The target is the ferritin/DPS domain-containing protein from Leptolyngbya ectocarpi.

Target sequence: MNGIKSMSNLSTLINGLIRVLASIVVLRAKVRCFIWSLGVSPKSMLKSLLDGDHHLLDHISDDLAEAINKRGGTIPCHYSQLLKLSSISEEEPSITAPKSVMDQLLADHQQVVRDLDFLIILLQQDNDQPIERLLQNLLERVNSGMLNLNQAISILNIQ

Starting minibinder: VSETPAERAFNEAKREYRRLGREADRRGGGASPEALERLEEAARRFFRKNARFVEELLEEERRR

In silico complex, binder last:
Amino acid sequence: MNGIKSMSNLSTLINGLIRVLASIVVLRAKVRCFIWSLGVSPKSMLKSLLDGDHHLLDHISDDLAEAINKRGGTIPCHYSQLLKLSSISEEEPSITAPKSVMDQLLADHQQVVRDLDFLIILLQQDNDQPIERLLQNLLERVNSGMLNLNQAISILNIQ
Amino acid sequence: VSETPAERAFNEAKREYRRLGREADRRGGGASPEALERLEEAARRFFRKNARFVEELLEEERRR
């Protein structure tokens, strides 16, 4: 790996972290909106599982922001710019059953997992252990949130 | 509202990366080596080669 790639890889790292942060912000908002849409008390266990995932995403975003700041990165402050950077789309199909919305949220979490997986692969050549540990930790936490979603989907399928 | 060429390239890379990722997920462990190679190249394009749009956007943020 030559020196040009090393300088380019630092910029790639910061930009990659910012893109994941943007995706987490969008995804967290989508989860929150779904929670709001449920409305009724018979789904209190479902709401609790979704709240858990939302809290995980919130903490993940804080850890990403800290890592970006430590490396001198600038975090975009406008939602319109975060939406442009995000791998997660706000576009939703027509208003559909809660299970269809949950399937979309699950696919969105999988997209964040793919983002993290490939970012880890792209950055392994830089031998930056603290960032690799951070990204692996974030990956584990997103996967934990997906377990909550799968349990929520099982609840919807029984109902 | 018009996209700049950098934004268009970024969005095209994002769409392709997302599309290939979803296709690989649908096939589970059955995705062909060629499909996985295309996904990896699409990820590389999205994360490494389309940095110009991200840099332009971040530069605007610093000026505000």

All structures and outcomes here come from computation, not from experiment.

## Trial 1

Binder Asn50 grazes target Arg19, and the binder's Leu58 rests on target Ile18 and Pro76. True or false: N50A/L58I strengthens predicted binding.

False; predicted binding weakens. Ala50 packs against target Arg19, but Ile58 only skims target Asn15, Ile18 and Thr74. Branching nearer the backbone may spoil the fit that leucine had.

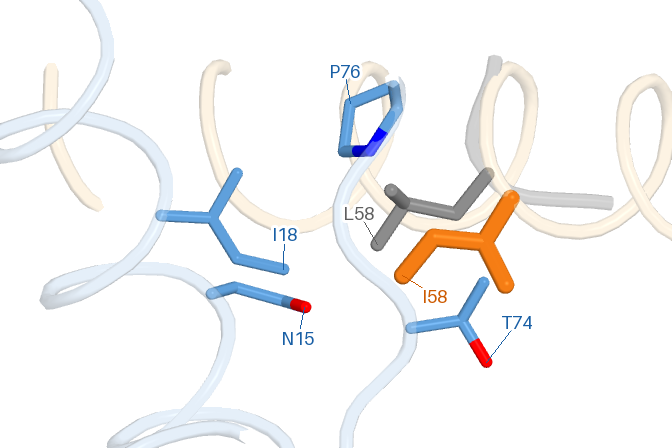
L58I near target Ile18 and Pro76, with the old side chain gray, the new orange and target residues blue. Throughout, dashed lines are the polar contacts of just the one model drawn; some don't hold up in repeat predictions, and the text doesn't count them.

## Trial 2

Binder Leu39 touches target Phe118, Phe53 meets target Lys84, and Glu61 hydrogen-bonds to target Cys77 and His78. Gain, loss or no change from L39F/F53A/E61R?

A large predicted loss. No reliable bound structure emerges, so contacts cannot explain it.

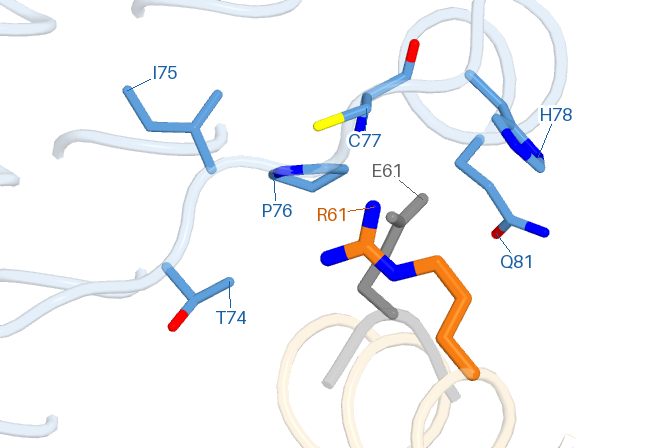
E61R near target Pro76, Cys77, His78 and Gln81.

## Trial 3

Binder Phe53 and Leu57 together cover target Gln81, Lys84 and Leu85. Weaker or stronger: the modelled binder with F53M/L57Q?

Much weaker, by prediction. Met53 finds no lasting contact, and Gln57 keeps only target Leu85. This patch probably prefers a ring and a leucine to more flexible or polar chains.

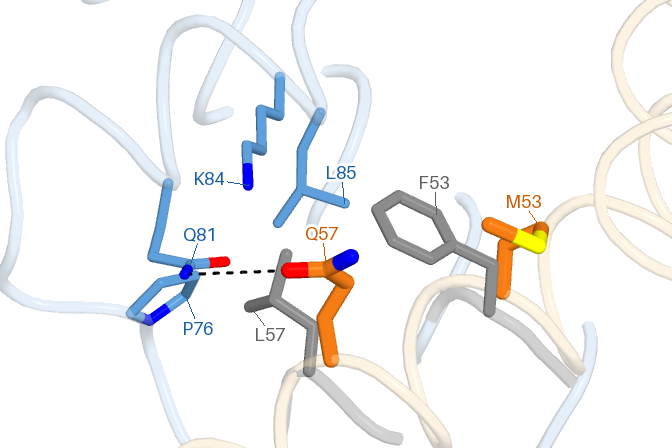
F53M/L57Q near target Gln81, Lys84 and Leu85.

## Trial 4

Binder Ala43 meets target Phe118, Glu55 skims target Ser11 and Asn15, and Leu57 covers target Gln81 and Leu85. Imagine the current lead with A43G/E55N/L57N. How would its predicted affinity compare?

Predicted affinity is far lower. Asn55 hydrogen-bonds to target Asn15, but Gly43 and Asn57 hardly reach the target. Lost nonpolar contact and glycine's tendency to loosen helices may both contribute.

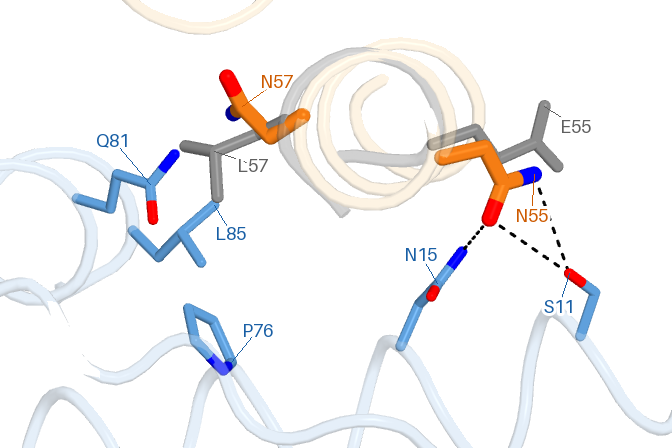
E55N/L57N near target Asn15, Gln81 and Leu85.

## Trial 5

Binder Tyr17, on the first helix, lies against target Phe118 and hydrogen-bonds to target Arg114 and Asp115, while Glu55 skims target Asn15. Is predicted binding impaired by Y17F/E55Q?

Yes, severely, and no dependable complex is predicted. Removing tyrosine's hydrogen-bonding hydroxyl is a plausible cause, though neither substitution is tested alone.

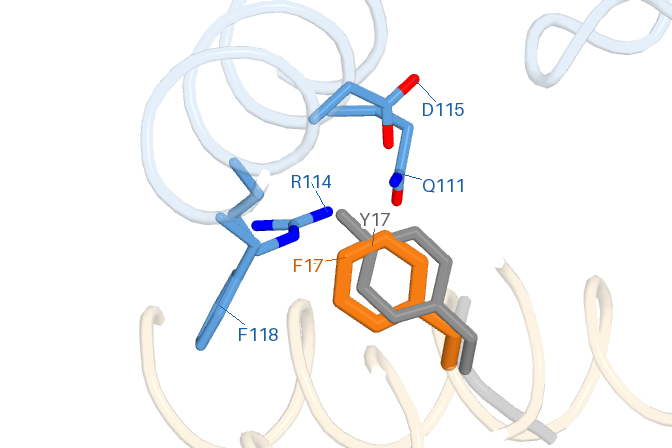
Y17F near target Arg114, Asp115 and Phe118.

## Trial 6

Binder Arg18 hydrogen-bonds to the backbone of target Ser87, and the backbone of binder Phe46 bonds to target Arg19. True or false: R18K/F46Y strengthens predicted binding.

True, predicted binding improves, and this becomes the current lead. Both bonds survive, and Tyr46 adds one to target Ser87. Its hydroxyl may help by reaching a polar partner that phenylalanine cannot use.

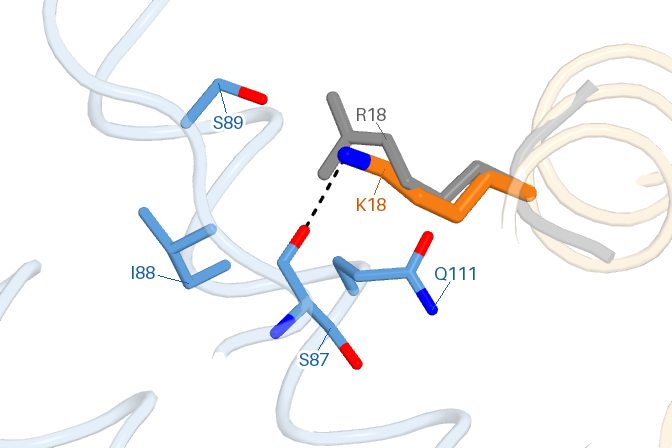
R18K near target Ser87 and Gln111.

## Trial 7

Binder Glu40 touches target Phe118, Phe47 covers target Arg19, Asp115, Leu119 and Leu122, and Ala51 grazes target Asn15. Gain, loss or no change from E40Y/F47L/A51S?

A predicted gain, and all three carry forward. Tyr40 spans target Phe118 and Leu122, Leu47 keeps most of the old contacts, and Ser51 settles against target Asn15. A ring plausibly suits the nonpolar patch better than glutamate, though the substitutions' shares are unknown.

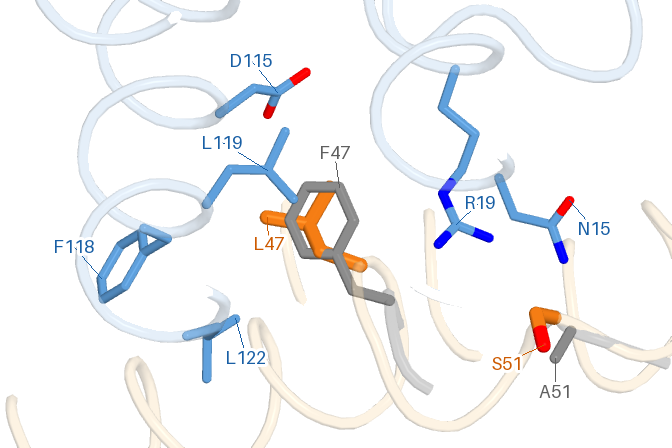
F47L/A51S near target Asn15, Arg19 and Leu122.

## Trial 8

Binder Arg22 grazes target Arg114, Leu47 meets target Asp115, Leu119 and Leu122, and Glu55 skims target Asn15. Weaker or stronger: the modelled binder with R22Y/L47M/E55D?

Weaker, by prediction. Tyr22 stays peripheral, Met47 adds target Phe118, and Asp55 hydrogen-bonds to target Asn15. These contacts do not explain the decline.

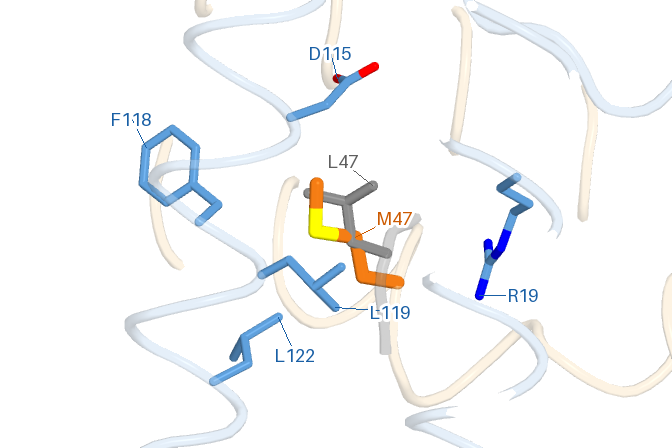
L47M near target Phe118, Leu119 and Leu122.

## Trial 9

Binder Asp25 forms a salt bridge with target Arg114, while Glu55 lies near target Ser11 and Asn15. Suppose only D25N/E55D changes. How would predicted affinity compare with the current lead's?

It is predicted to be lower. Both new residues merely brush the target, and the salt bridge disappears. The lost charge probably matters, although aspartate at 55 may also weaken the helix.

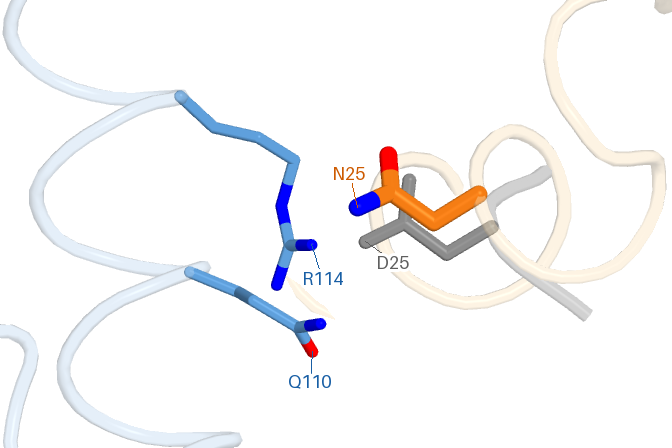
D25N near target Gln110 and Arg114.

## Trial 10

Binder Phe53 covers target Lys84 and Leu85, and Val54 meets target Asn15 and Leu85. Is predicted binding impaired by F53L/V54I?

Yes, it is predicted to suffer. Ile54 adds target Ile18, but Leu53 loses target Lys84. The ring's breadth may be hard to replace.

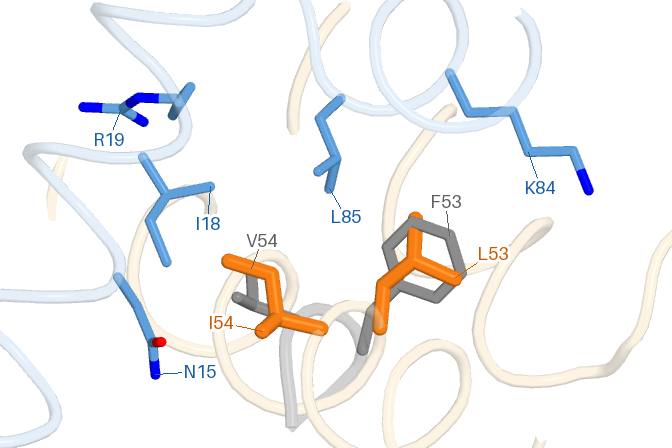
F53L/V54I near target Ile18, Lys84 and Leu85.

## Trial 11

Binder Ala43 sits against target Phe118, and Glu61 now only brushes target Cys77, His78 and Gln81. True or false: A43M/E61G strengthens predicted binding.

False; predicted binding weakens. Met43 reaches target Leu122 as binder Tyr40 loses it, and Gly61 holds no contact. Methionine may simply trade contacts, while glycine may fray the helix end.

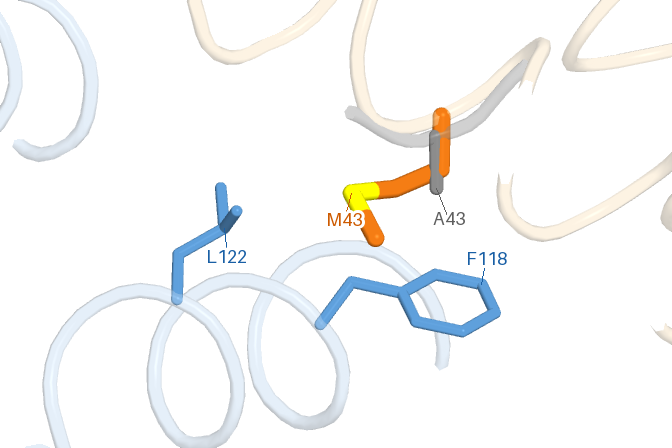
A43M near target Phe118 and Leu122.

## Trial 12

Binder Arg48 touches target Thr12 and Leu122 and pairs with target Asp126, while Asn50 grazes target Arg19. Gain, loss or no change from R48A/N50Q?

A predicted loss. Ala48 disengages, Gln50 hydrogen-bonds to target Asn15 and Arg19, and the binder shifts. That movement may be the cost, since binder Tyr17 loses contacts with target Arg114 and Phe118.

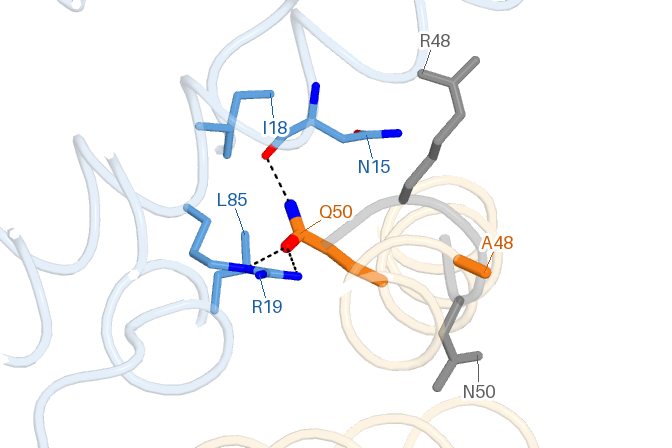
R48A/N50Q near target Asn15 and Arg19, with the old binder laid onto the new pose.

## Trial 13

Binder Gly21 lies close to target Arg114, and Leu57 rests on target Gln81 and Leu85. Weaker or stronger: the modelled binder with G21D/L57Y?

Far weaker, by prediction, with no trustworthy bound arrangement. Either larger side chain could crowd the interface, but no contacts confirm this.

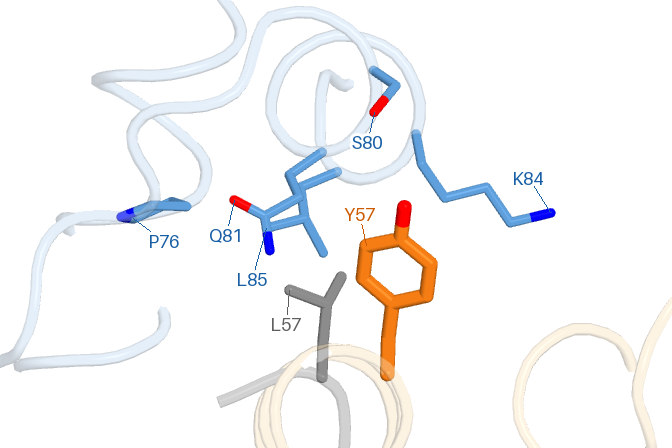
L57Y near target Gln81, Lys84 and Leu85.

## Trial 14

Binder Arg22 skims target Arg114, Ala43 meets target Phe118, and Leu47 touches target Asp115, Leu119 and Leu122. Picture the current lead with R22Y/A43M/L47W. How would its predicted affinity compare?

Predicted affinity is comparable. Tyr22 remains marginal, Met43 adds target Leu122, and Trp47 extends over target Gly16 and Arg19. Contacts lost by binder Tyr17, Tyr40 and Arg44 may offset these additions.

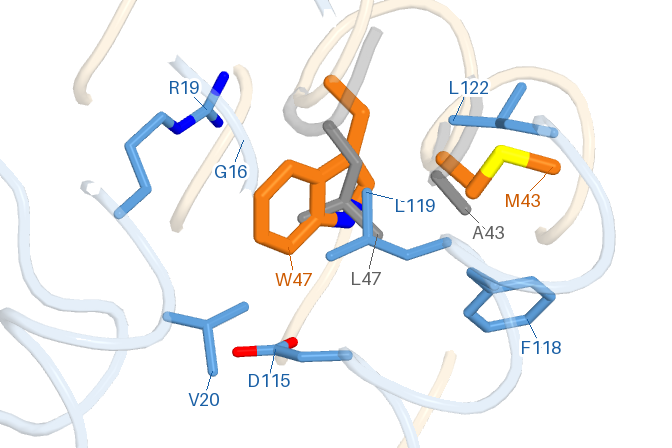
A43M/L47W near target Gly16, Arg19, Phe118 and Leu122.

## Trial 15

Binder Arg48 forms a salt bridge with target Asp126, and Asn50 brushes target Arg19. Is predicted binding impaired by R48Y/N50S?

No, predicted binding is roughly preserved, and the current lead stays. Tyr48 has no stable contact, while Ser50 hydrogen-bonds to target Arg19. The salt bridge seems either dispensable or compensated.

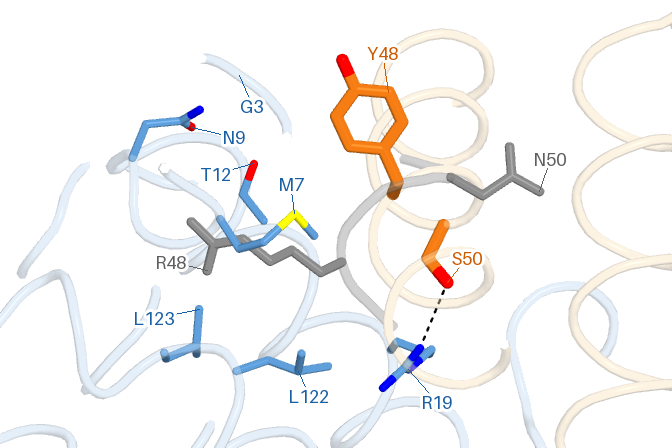
R48Y/N50S near target Thr12, Arg19 and Leu122.

## Trial 16

Binder Lys14 hydrogen-bonds to the target backbone at Lys84 and Ser86, while binder Glu55 and Glu61 make only glancing contacts. True or false: K14L/E55K/E61M strengthens predicted binding.

False; predicted binding falls sharply, leaving no reliable complex. Leucine cannot replace lysine's side-chain hydrogen bonds, which is one possible cause.

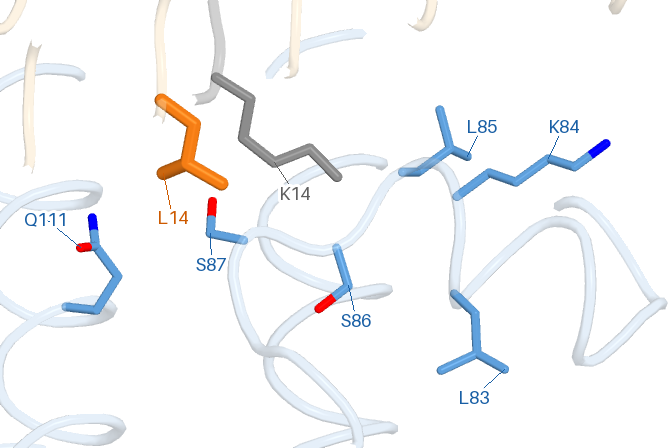
K14L near target Lys84 and Ser86, with the variant laid onto the earlier design's pose.

## Trial 17

Binder Asn50 hardly reaches target Arg19, and Glu61 skims target Cys77, His78 and Gln81. Gain, loss or no change from N50T/E61N?

A predicted gain, making this the current lead. Thr50 nestles against target Asn15 and Arg19, hydrogen-bonding to the latter, and Asn61 bonds to target His78 and Gln81. These compact polar groups appear well placed for their partners.

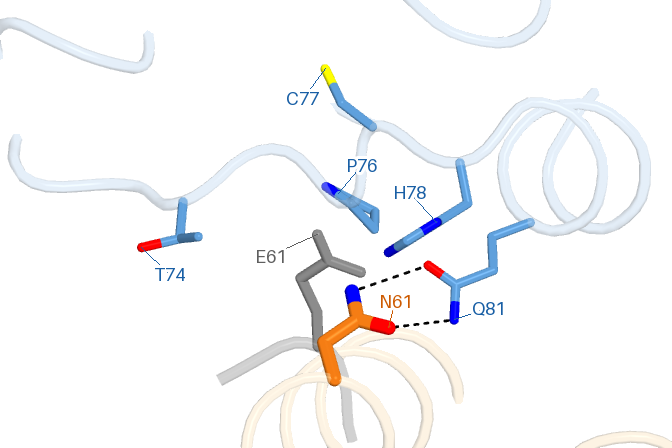
E61N near target His78 and Gln81.

## Trial 18

Binder Arg22 grazes target Arg114, and Leu58 rests on target Thr74 and Pro76. Weaker or stronger: the modelled binder with R22Y/L58Y?

Neither, by prediction, so the current lead stays. Tyr22 remains marginal, while Tyr58 exchanges contact with target Pro76 for a hydrogen bond to the target's Thr74 backbone, apparently an even trade.

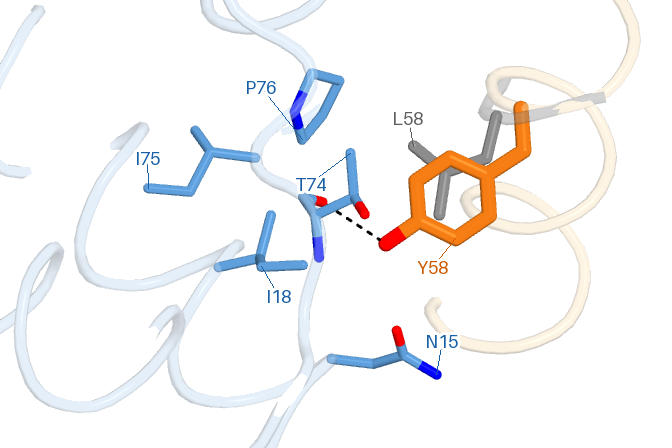
L58Y near target Thr74 and Pro76.

## What this target wants

The best design carries R18K/E40Y/F46Y/F47L/N50T/A51S/E61N and is predicted to bind far better than the starting one.

Its sequence: VSETPAERAFNEAKREYKRLGREADRRGGGASPEALERLYEAARRYLRKTSRFVEELLEENRRR

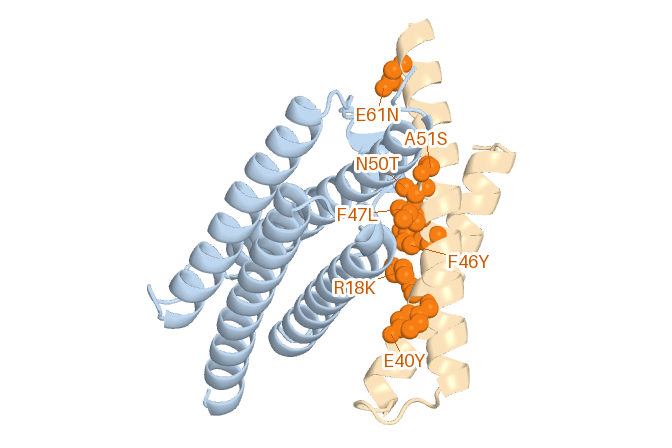
The final complex, with the target pale blue, the binder pale orange and substituted side chains as orange spheres.

On the binder's first helix, the predictions favor polar anchors: Lys14 and Lys18 for the target backbone between Lys84 and Ser87, Tyr17 for target Asp115, and a negative charge at 25 for target Arg114.

On the second helix, they favor nonpolar cover of two patches. Binder Leu39, Tyr40, Ala43 and Leu47 surround target Phe118, Leu119 and Leu122, while binder Phe53, Val54 and Leu57 gather around target Leu85. Hydroxyls at binder positions 46, 50 and 51 and a short amide at 61 add hydrogen bonds.

The predictions argue against removing the anchors, replacing binder Phe53, Glu55 or Leu57, enlarging binder Gly21, or putting glycine into the second helix. Extra bulk at binder positions 43, 47 and 58 brings no predicted gain. Because substitutions always come in groups here, each single-position preference remains an inference.